# Changing a minibinder for a PucR family regulator, step by step

The target is a PucR family transcriptional regulator from Actinomycetes, possibly just one domain of the full protein.

Target sequence: MERWLGSLIAHDARCGTELTATLSEFLEHHGNLDRTASALGIHRSTLRYRLFRIRELTGFDVHDAATRFSLLRGIREWRAR

The binder began as a 74-residue miniprotein: MSEIEELSEQFAREFVFAKDPLAFLREVREFNPEFSKEELRELGSEMRQRLEEKGEYRKAAIAAAAFKEMLEAQ

Backbone model:
């Protein structure tokens, strides 16, 4: 398991948040904010805040397309295990 | 659930477990999505209420003071 993904999962378990699922949806929708917010059933401002927190917790700039591609590959590989 | 109520619950969930409450609230200020004065007042009130419902009265007071400062700074 990637260290950053494990840290995010642990944070969600500790705080009762949904940052890991939010990141997965955002990556699967290729950074589309509206589709991601709709899929999660949340307001766009909540999505923007969660993405801000994901960046703070992981150090990744998820608004960068190359970064998203790398993270999506990592998440899909993790789930395939 | 309204946008402010939803965001307040999100903030409160993490704030309960924040090791450094003031550092967490500074990060919330940096996020600052240009709320109006009315939205800032609602956000502070909602966050305080959710923290009190969780039994976190000291953190509720800290949060209320921080949002009041944000409101006064506008």
């Amino acid at each position: 398991m990637e260290r950053w993904l494990g840290s995010l999962i642990a944070h969600d378990a500790r705080c009762g948040t949904e940052l890991t699922a939010t990141l997965s949806e955002f990556l699967e929708h290729h950074g589309n904010l509206d589709r991601t917010a709709s899929a999660l059933g949340i307001h766009r401002s909540t999505l923007r805040y969660r993405l801000f927190r994901i960046r703070e917790l992981t150090g990744f700039d998820v608004h960068d397309a190359a970064t998203r591609f790398s993270l999506l590959r990592g998440i899909r590989e993790w789930r395939a295990r | 659930m309204s946008e402010i109520e939803e965001l307040s619950e999100q903030f409160a969930r993490e704030f309960v477990f924040a090791k450094d409450p003031l550092a967490f609230l500074r990060e919330v200020r940096e996020f600052n999505p240009e709320f109006s004065k009315e939205e800032l007042r609602e956000l502070g009130s909602e966050m305080r209420q959710r923290l009190e419902e969780k039994g976190e009265y000291r953190k509720a007071a800290i949060a209320a003071a921080a949002f009041k400062e944000m409101l006064e700074a506008q």

The site centers on a target helix carrying S45, T46, R48, Y49, R50, F52 and R53. It extends to I42 and H43 in the preceding loop and to a patch running from H11 to E18. The binder's first helix lay across this surface, with its second helix and the following loop alongside.

All structures and outcomes here came from computational prediction and were not tested experimentally. Each step was built on, and compared with, the best design so far.

## Step 1: F11M

The binder's F11, in the first helix, rested against the target's Y49. The predicted effect of F11M on binding was an improvement, and the change was kept.

Methionine touched the same tyrosine, so the contacts alone don't explain the gain. An aliphatic side chain may fit beside Y49 more easily than a rigid ring.

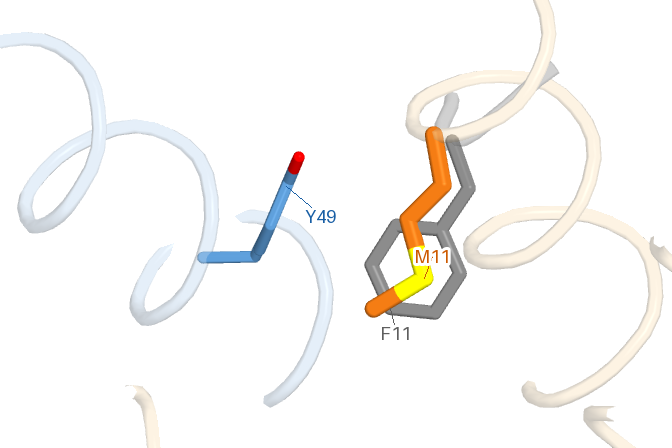
F11M beside the target's Y49, with the old side chain in gray, the new one in orange and target residues in blue. In every panel, a dashed line is a polar contact in that particular model; the text goes by what most predictions agree on, which may be fewer bonds.

## Step 2: E14D

The binder's E14 hydrogen-bonded to the target's H11 and Y49 and formed a salt bridge with R53. With E14D, predicted affinity was compromised, so glutamate stayed.

Aspartate held on to Y49 and R53 but lost H11, and the binder's Q10 no longer lay against R50. Being one carbon shorter, aspartate probably could not serve all these partners as well.

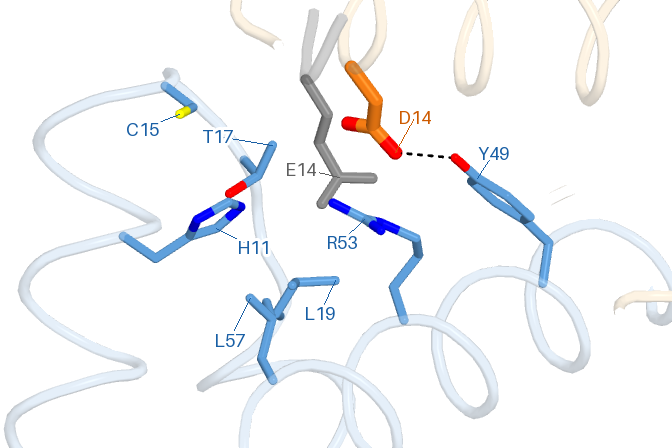
E14D, with target residues including H11, Y49 and R53.

## Step 3: M11F/A63V

The binder's M11 touched Y49, while A63, in the fourth helix, had no steady target contact. Introducing M11F/A63V brought a predicted decline in binding, and both were dropped.

F11 still met Y49, and V63 remained off the interface. The binder's L7 shifted from Y49 to S45 and T46, and its E27 lost a salt bridge with R53. Undoing step 1 plausibly explains the decline, though valine may have contributed.

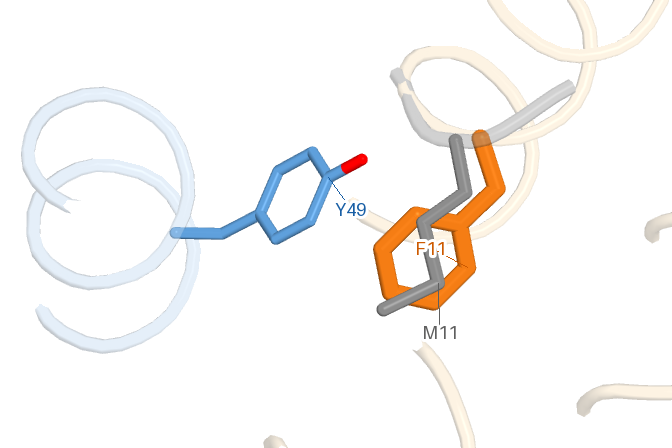
M11F next to the target's Y49.

## Step 4: E3Y/M11Q

The binder's E3 sat against the target's H43 and S45, hydrogen-bonding to the serine, and M11 lay against Y49. The modelled effect of E3Y/M11Q was a large reduction in binding, and neither was kept.

The variant could not be placed reliably on the target, leaving no contacts to interpret. Replacing a hydrogen-bonding glutamate with a bulky ring could be costly, as could putting a polar amide at a greasy contact.

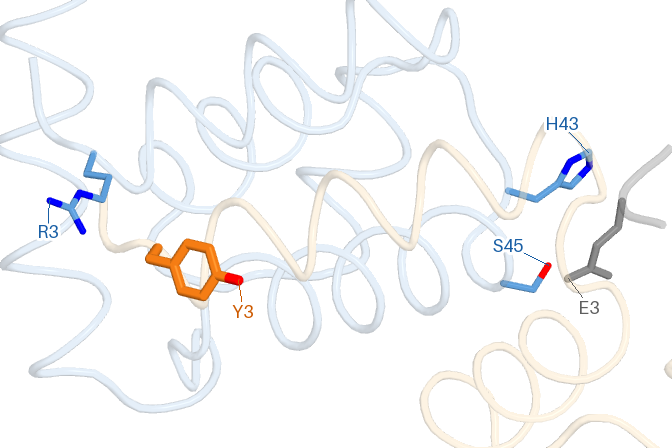
E3Y near the target's R3, H43 and S45, with the variant laid onto the earlier design's pose.

## Step 5: S2T

The binder's S2 only grazed the target's H43. Predicted affinity was essentially unaltered by S2T, so serine stayed.

Threonine made the same glancing contact, and its extra methyl group apparently had little to work with.

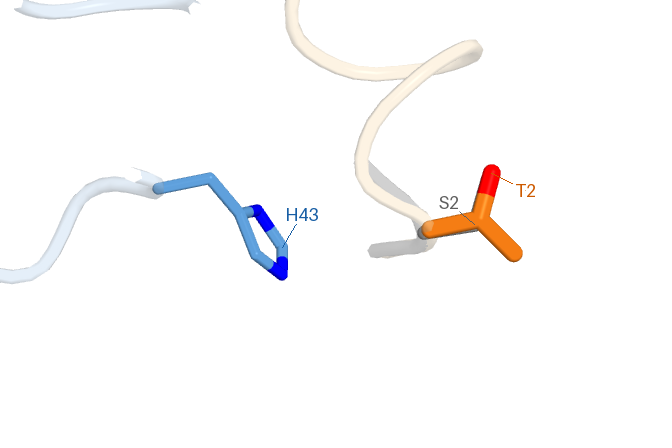
S2T near the target's H43.

## Step 6: E34T

The binder's E34, in the loop after the second helix, brushed the target's R48. Swapping in threonine gave no real shift in predicted binding and was not adopted.

T34 had no steady target contact. Opposite charges can attract, but this pair seems to have been too loosely associated to matter.

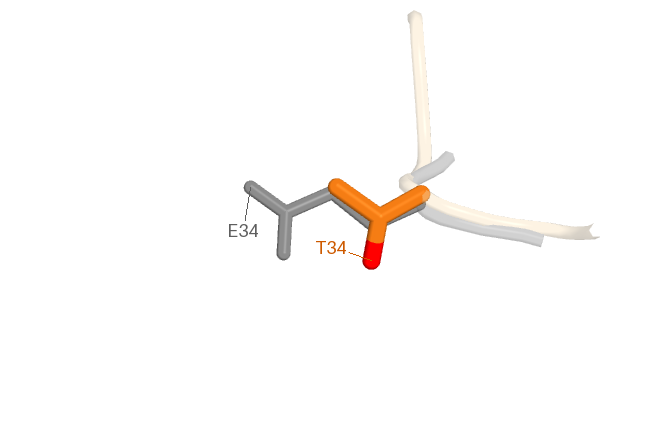
E34T, with no target residue close enough to be drawn.

## Step 7: F31Y

The binder's F31 nestled against the target's R48, Y49 and F52. The computed effect of F31Y was a reduction in binding, so phenylalanine remained.

Tyrosine kept only F52. The binder's E14 and V28 settled against Y49, and the E27 salt bridge to R53 disappeared. This spot seems to fit phenylalanine closely, with little tolerance for an added hydroxyl.

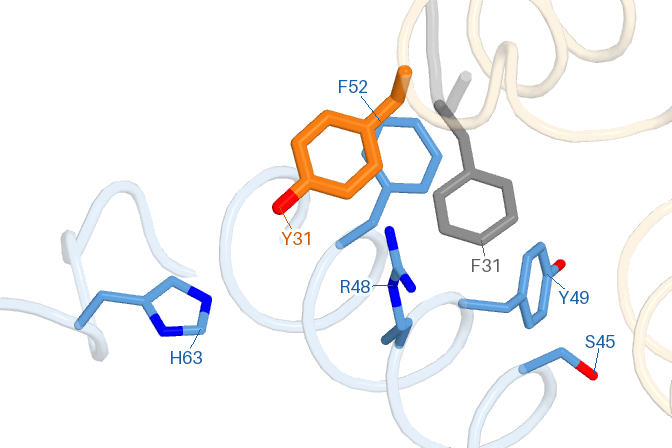
F31Y, with target residues including R48, Y49 and F52.

## Step 8: L7V

The binder's L7 leaned on the target's Y49. Expected affinity fell with L7V, and the change was discarded.

Valine touched S45 and T46 instead, probably because it was too short to reach the tyrosine. Its branching near the backbone also suits a helix less well.

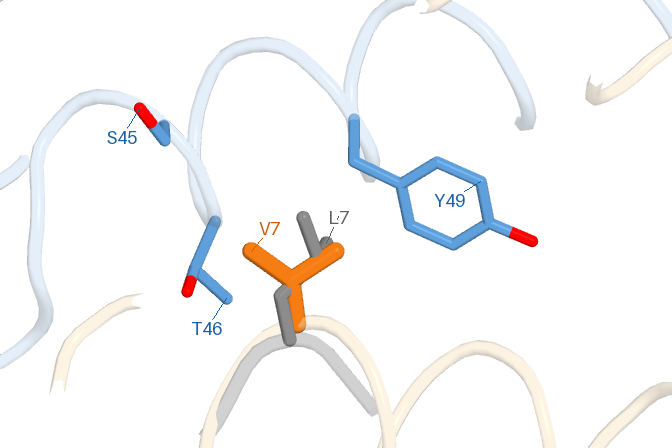
L7V with the target's S45, T46 and Y49.

## Step 9: M11I

The binder's M11 was another neighbor of Y49. Introducing M11I left predicted binding about where it was, and methionine stayed.

Isoleucine preserved that contact, and the binder's Q10 gained one with T46. Since isoleucine matched methionine, which had beaten phenylalanine, aliphatic character may matter more here than exact shape.

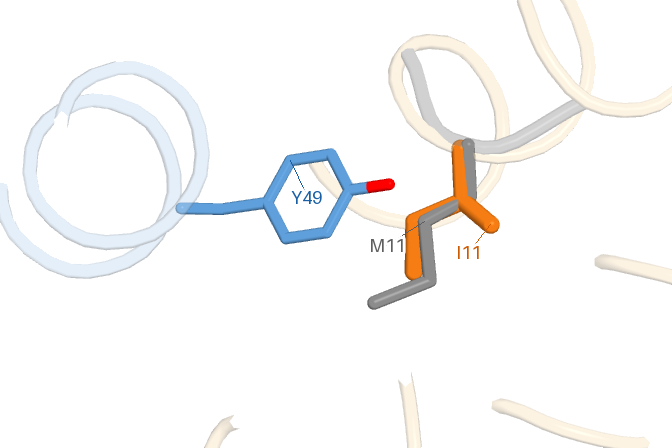
M11I beside the target's Y49.

## Step 10: M1F/F17M

The binder's M1 by now only skimmed H43, while F17 lay against the target's R14 and C15. The predicted effect of M1F/F17M was neutral, and the pair was not carried forward.

Each replacement touched what its predecessor had, and the binder's N32 gained a backbone hydrogen bond with R48. Both positions appear tolerant, although opposing effects could have canceled.

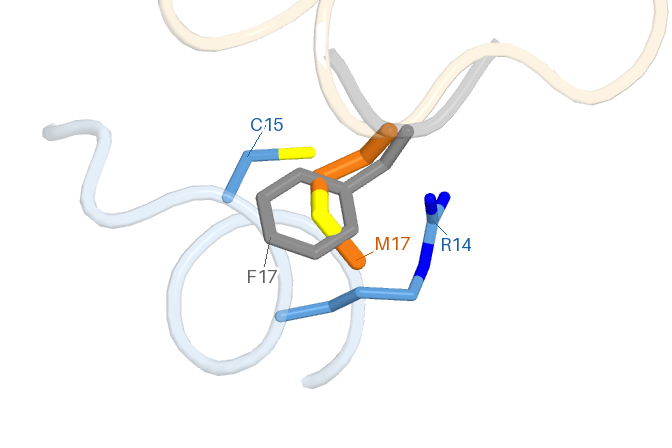
F17M with the target's R14 and C15.

## Step 11: R13A/F31L

The binder's R13 hydrogen-bonded to the backbone of the target's G16 and formed a salt bridge with E18. F31 touched R48, Y49 and F52. Predicted affinity was severely compromised by R13A/F31L, and both were dropped.

Alanine lost the polar interactions, merely brushing C15 and T17. Leucine, like tyrosine before it, kept only F52. The binder's E14 and F24 moved against Y49, and E27 lost its salt bridge. Either change could have hurt, and this step cannot divide the cost.

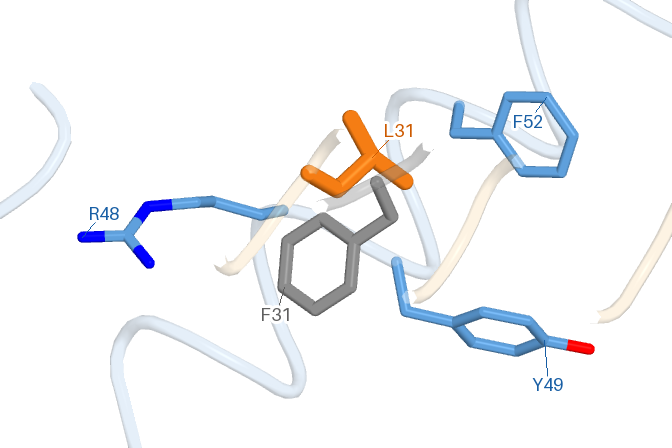
F31L with the target's R48, Y49 and F52, the old binder laid onto the new pose.

## Step 12: R13K/V28N

The binder's R13 engaged G16 and E18, while V28, in the second helix, had only slight contact with Y49. Introducing R13K/V28N gave a predicted improvement in binding, making this the best design so far.

Lysine kept the G16 hydrogen bond and lay against T17, without the E18 salt bridge. N28 pressed against Y49 and hydrogen-bonded to it, while E14 gave up its own bond to that tyrosine. Elsewhere, the binder's Q10 met T46, E30 met F52, and N32 made a backbone hydrogen bond with R48.

An amide is a natural partner for a tyrosine hydroxyl, so N28 offers a plausible explanation, but neither change was tested alone.

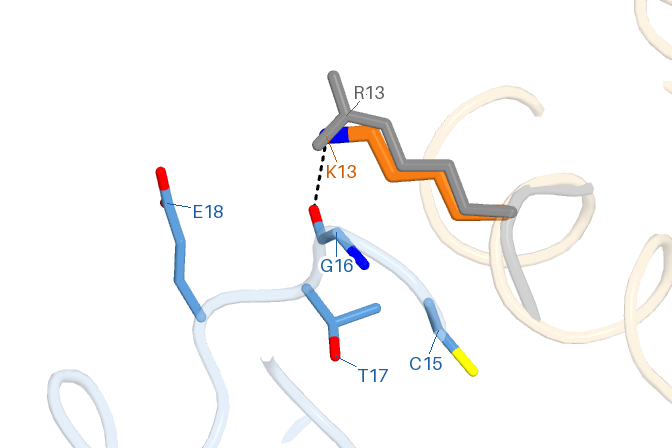
R13K with the target's C15, G16, T17 and E18.

## Step 13: E9D/E30S

The binder's E9 had no steady target contact, and E30 rested on F52. The modelled effect of E9D/E30S on binding was neutral, so neither was retained.

D9 stayed clear of the target, and the shorter S30 hardly reached F52. That contact was probably worth little.

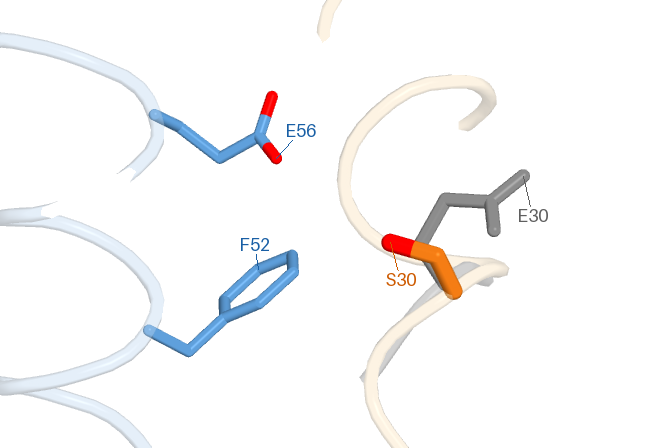
E30S near the target's F52 and E56.

## Step 14: E14D

With N28 now in place, the binder's E14 hydrogen-bonded to H11 and formed a salt bridge with R53. Predicted affinity dropped sharply with E14D, and glutamate stayed.

Aspartate kept both interactions and added a hydrogen bond to Y49. However, N28 lost its hold on Y49, and E27 lost its salt bridge. As in step 2, the shorter side chain seems to have made its bonds at the expense of contacts nearby.

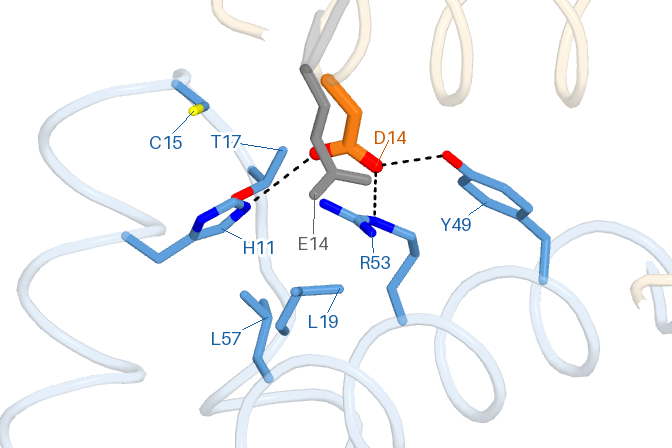
E14D, with target residues including H11, Y49 and R53.

## Step 15: E27Q

The binder's E27 formed a salt bridge with R53 but also sat near the target's negatively charged E56. Introducing E27Q produced no clear shift in predicted binding, and it was not kept.

Glutamine hydrogen-bonded to R53, so weaker attraction may have been offset by relief from repulsion. This also cautions against blaming earlier declines solely on that salt bridge.

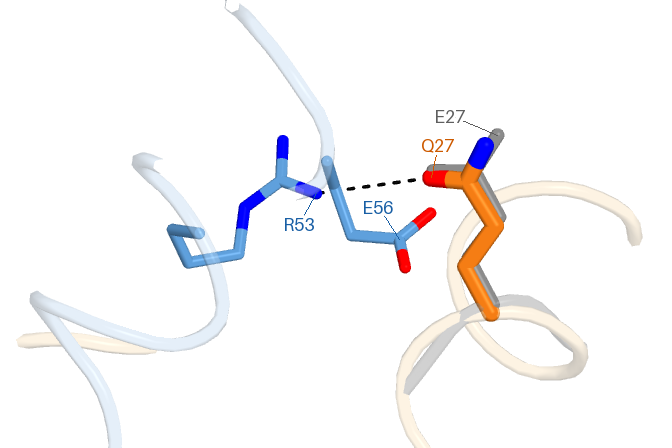
E27Q with the target's R53 and E56.

## Step 16: F17H/E30S

The binder's F17 touched the target's C15, and E30 touched F52. The computed effect of F17H/E30S was neutral, leaving the best design so far unchanged.

Histidine kept C15 and added a hydrogen bond to the backbone of R14, while serine again only grazed F52. Position 17 appears to accept quite varied chemistry.

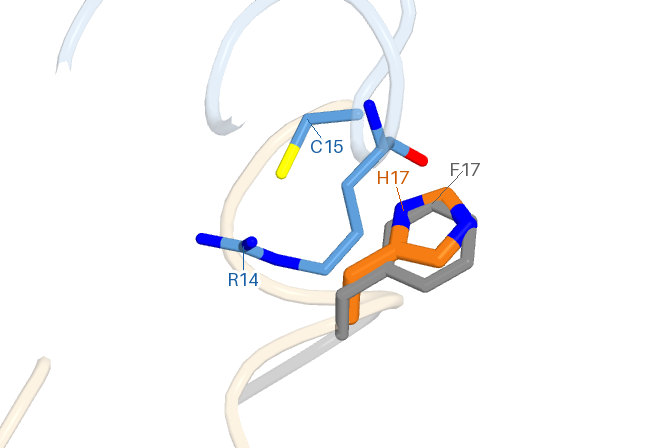
F17H with the target's R14 and C15.

## The best design overall

The design from step 12, carrying F11M/R13K/V28N, finished on top: MSEIEELSEQMAKEFVFAKDPLAFLRENREFNPEFSKEELRELGSEMRQRLEEKGEYRKAAIAAAAFKEMLEAQ

It was predicted to bind far better than the starting design, with a confidently modelled interface.

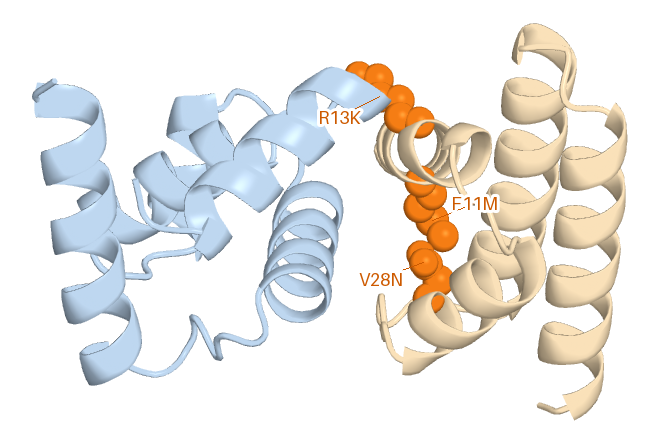
The final complex, with the target in pale blue, the binder in pale orange and side chains that differ from the start as orange spheres.

## What this target wants

The predictions favor a binder that surrounds the target's Y49. That means leucine at binder position 7, methionine or isoleucine at 11, and phenylalanine at 31, where it also meets R48 and F52. Asparagine at 28 supplies a hydrogen bond to Y49, though its benefit was seen only together with K13.

Around that core, the models favor glutamate at binder position 14 for H11 and R53, and a long hydrogen-bond donor such as lysine at 13 for the G16 backbone. Position 27 can meet R53 with glutamate or glutamine. The binder's E3, E6 and Q10 add hydrogen bonds to the stretch from H43 to R50, but none was tested alone. Positions 1, 2, 9, 17, 30 and 34 look forgiving.

The predictions argue against shortening L7 or E14, restoring phenylalanine at 11, adding a hydroxyl to F31, and the pairs E3Y/M11Q and R13A/F31L.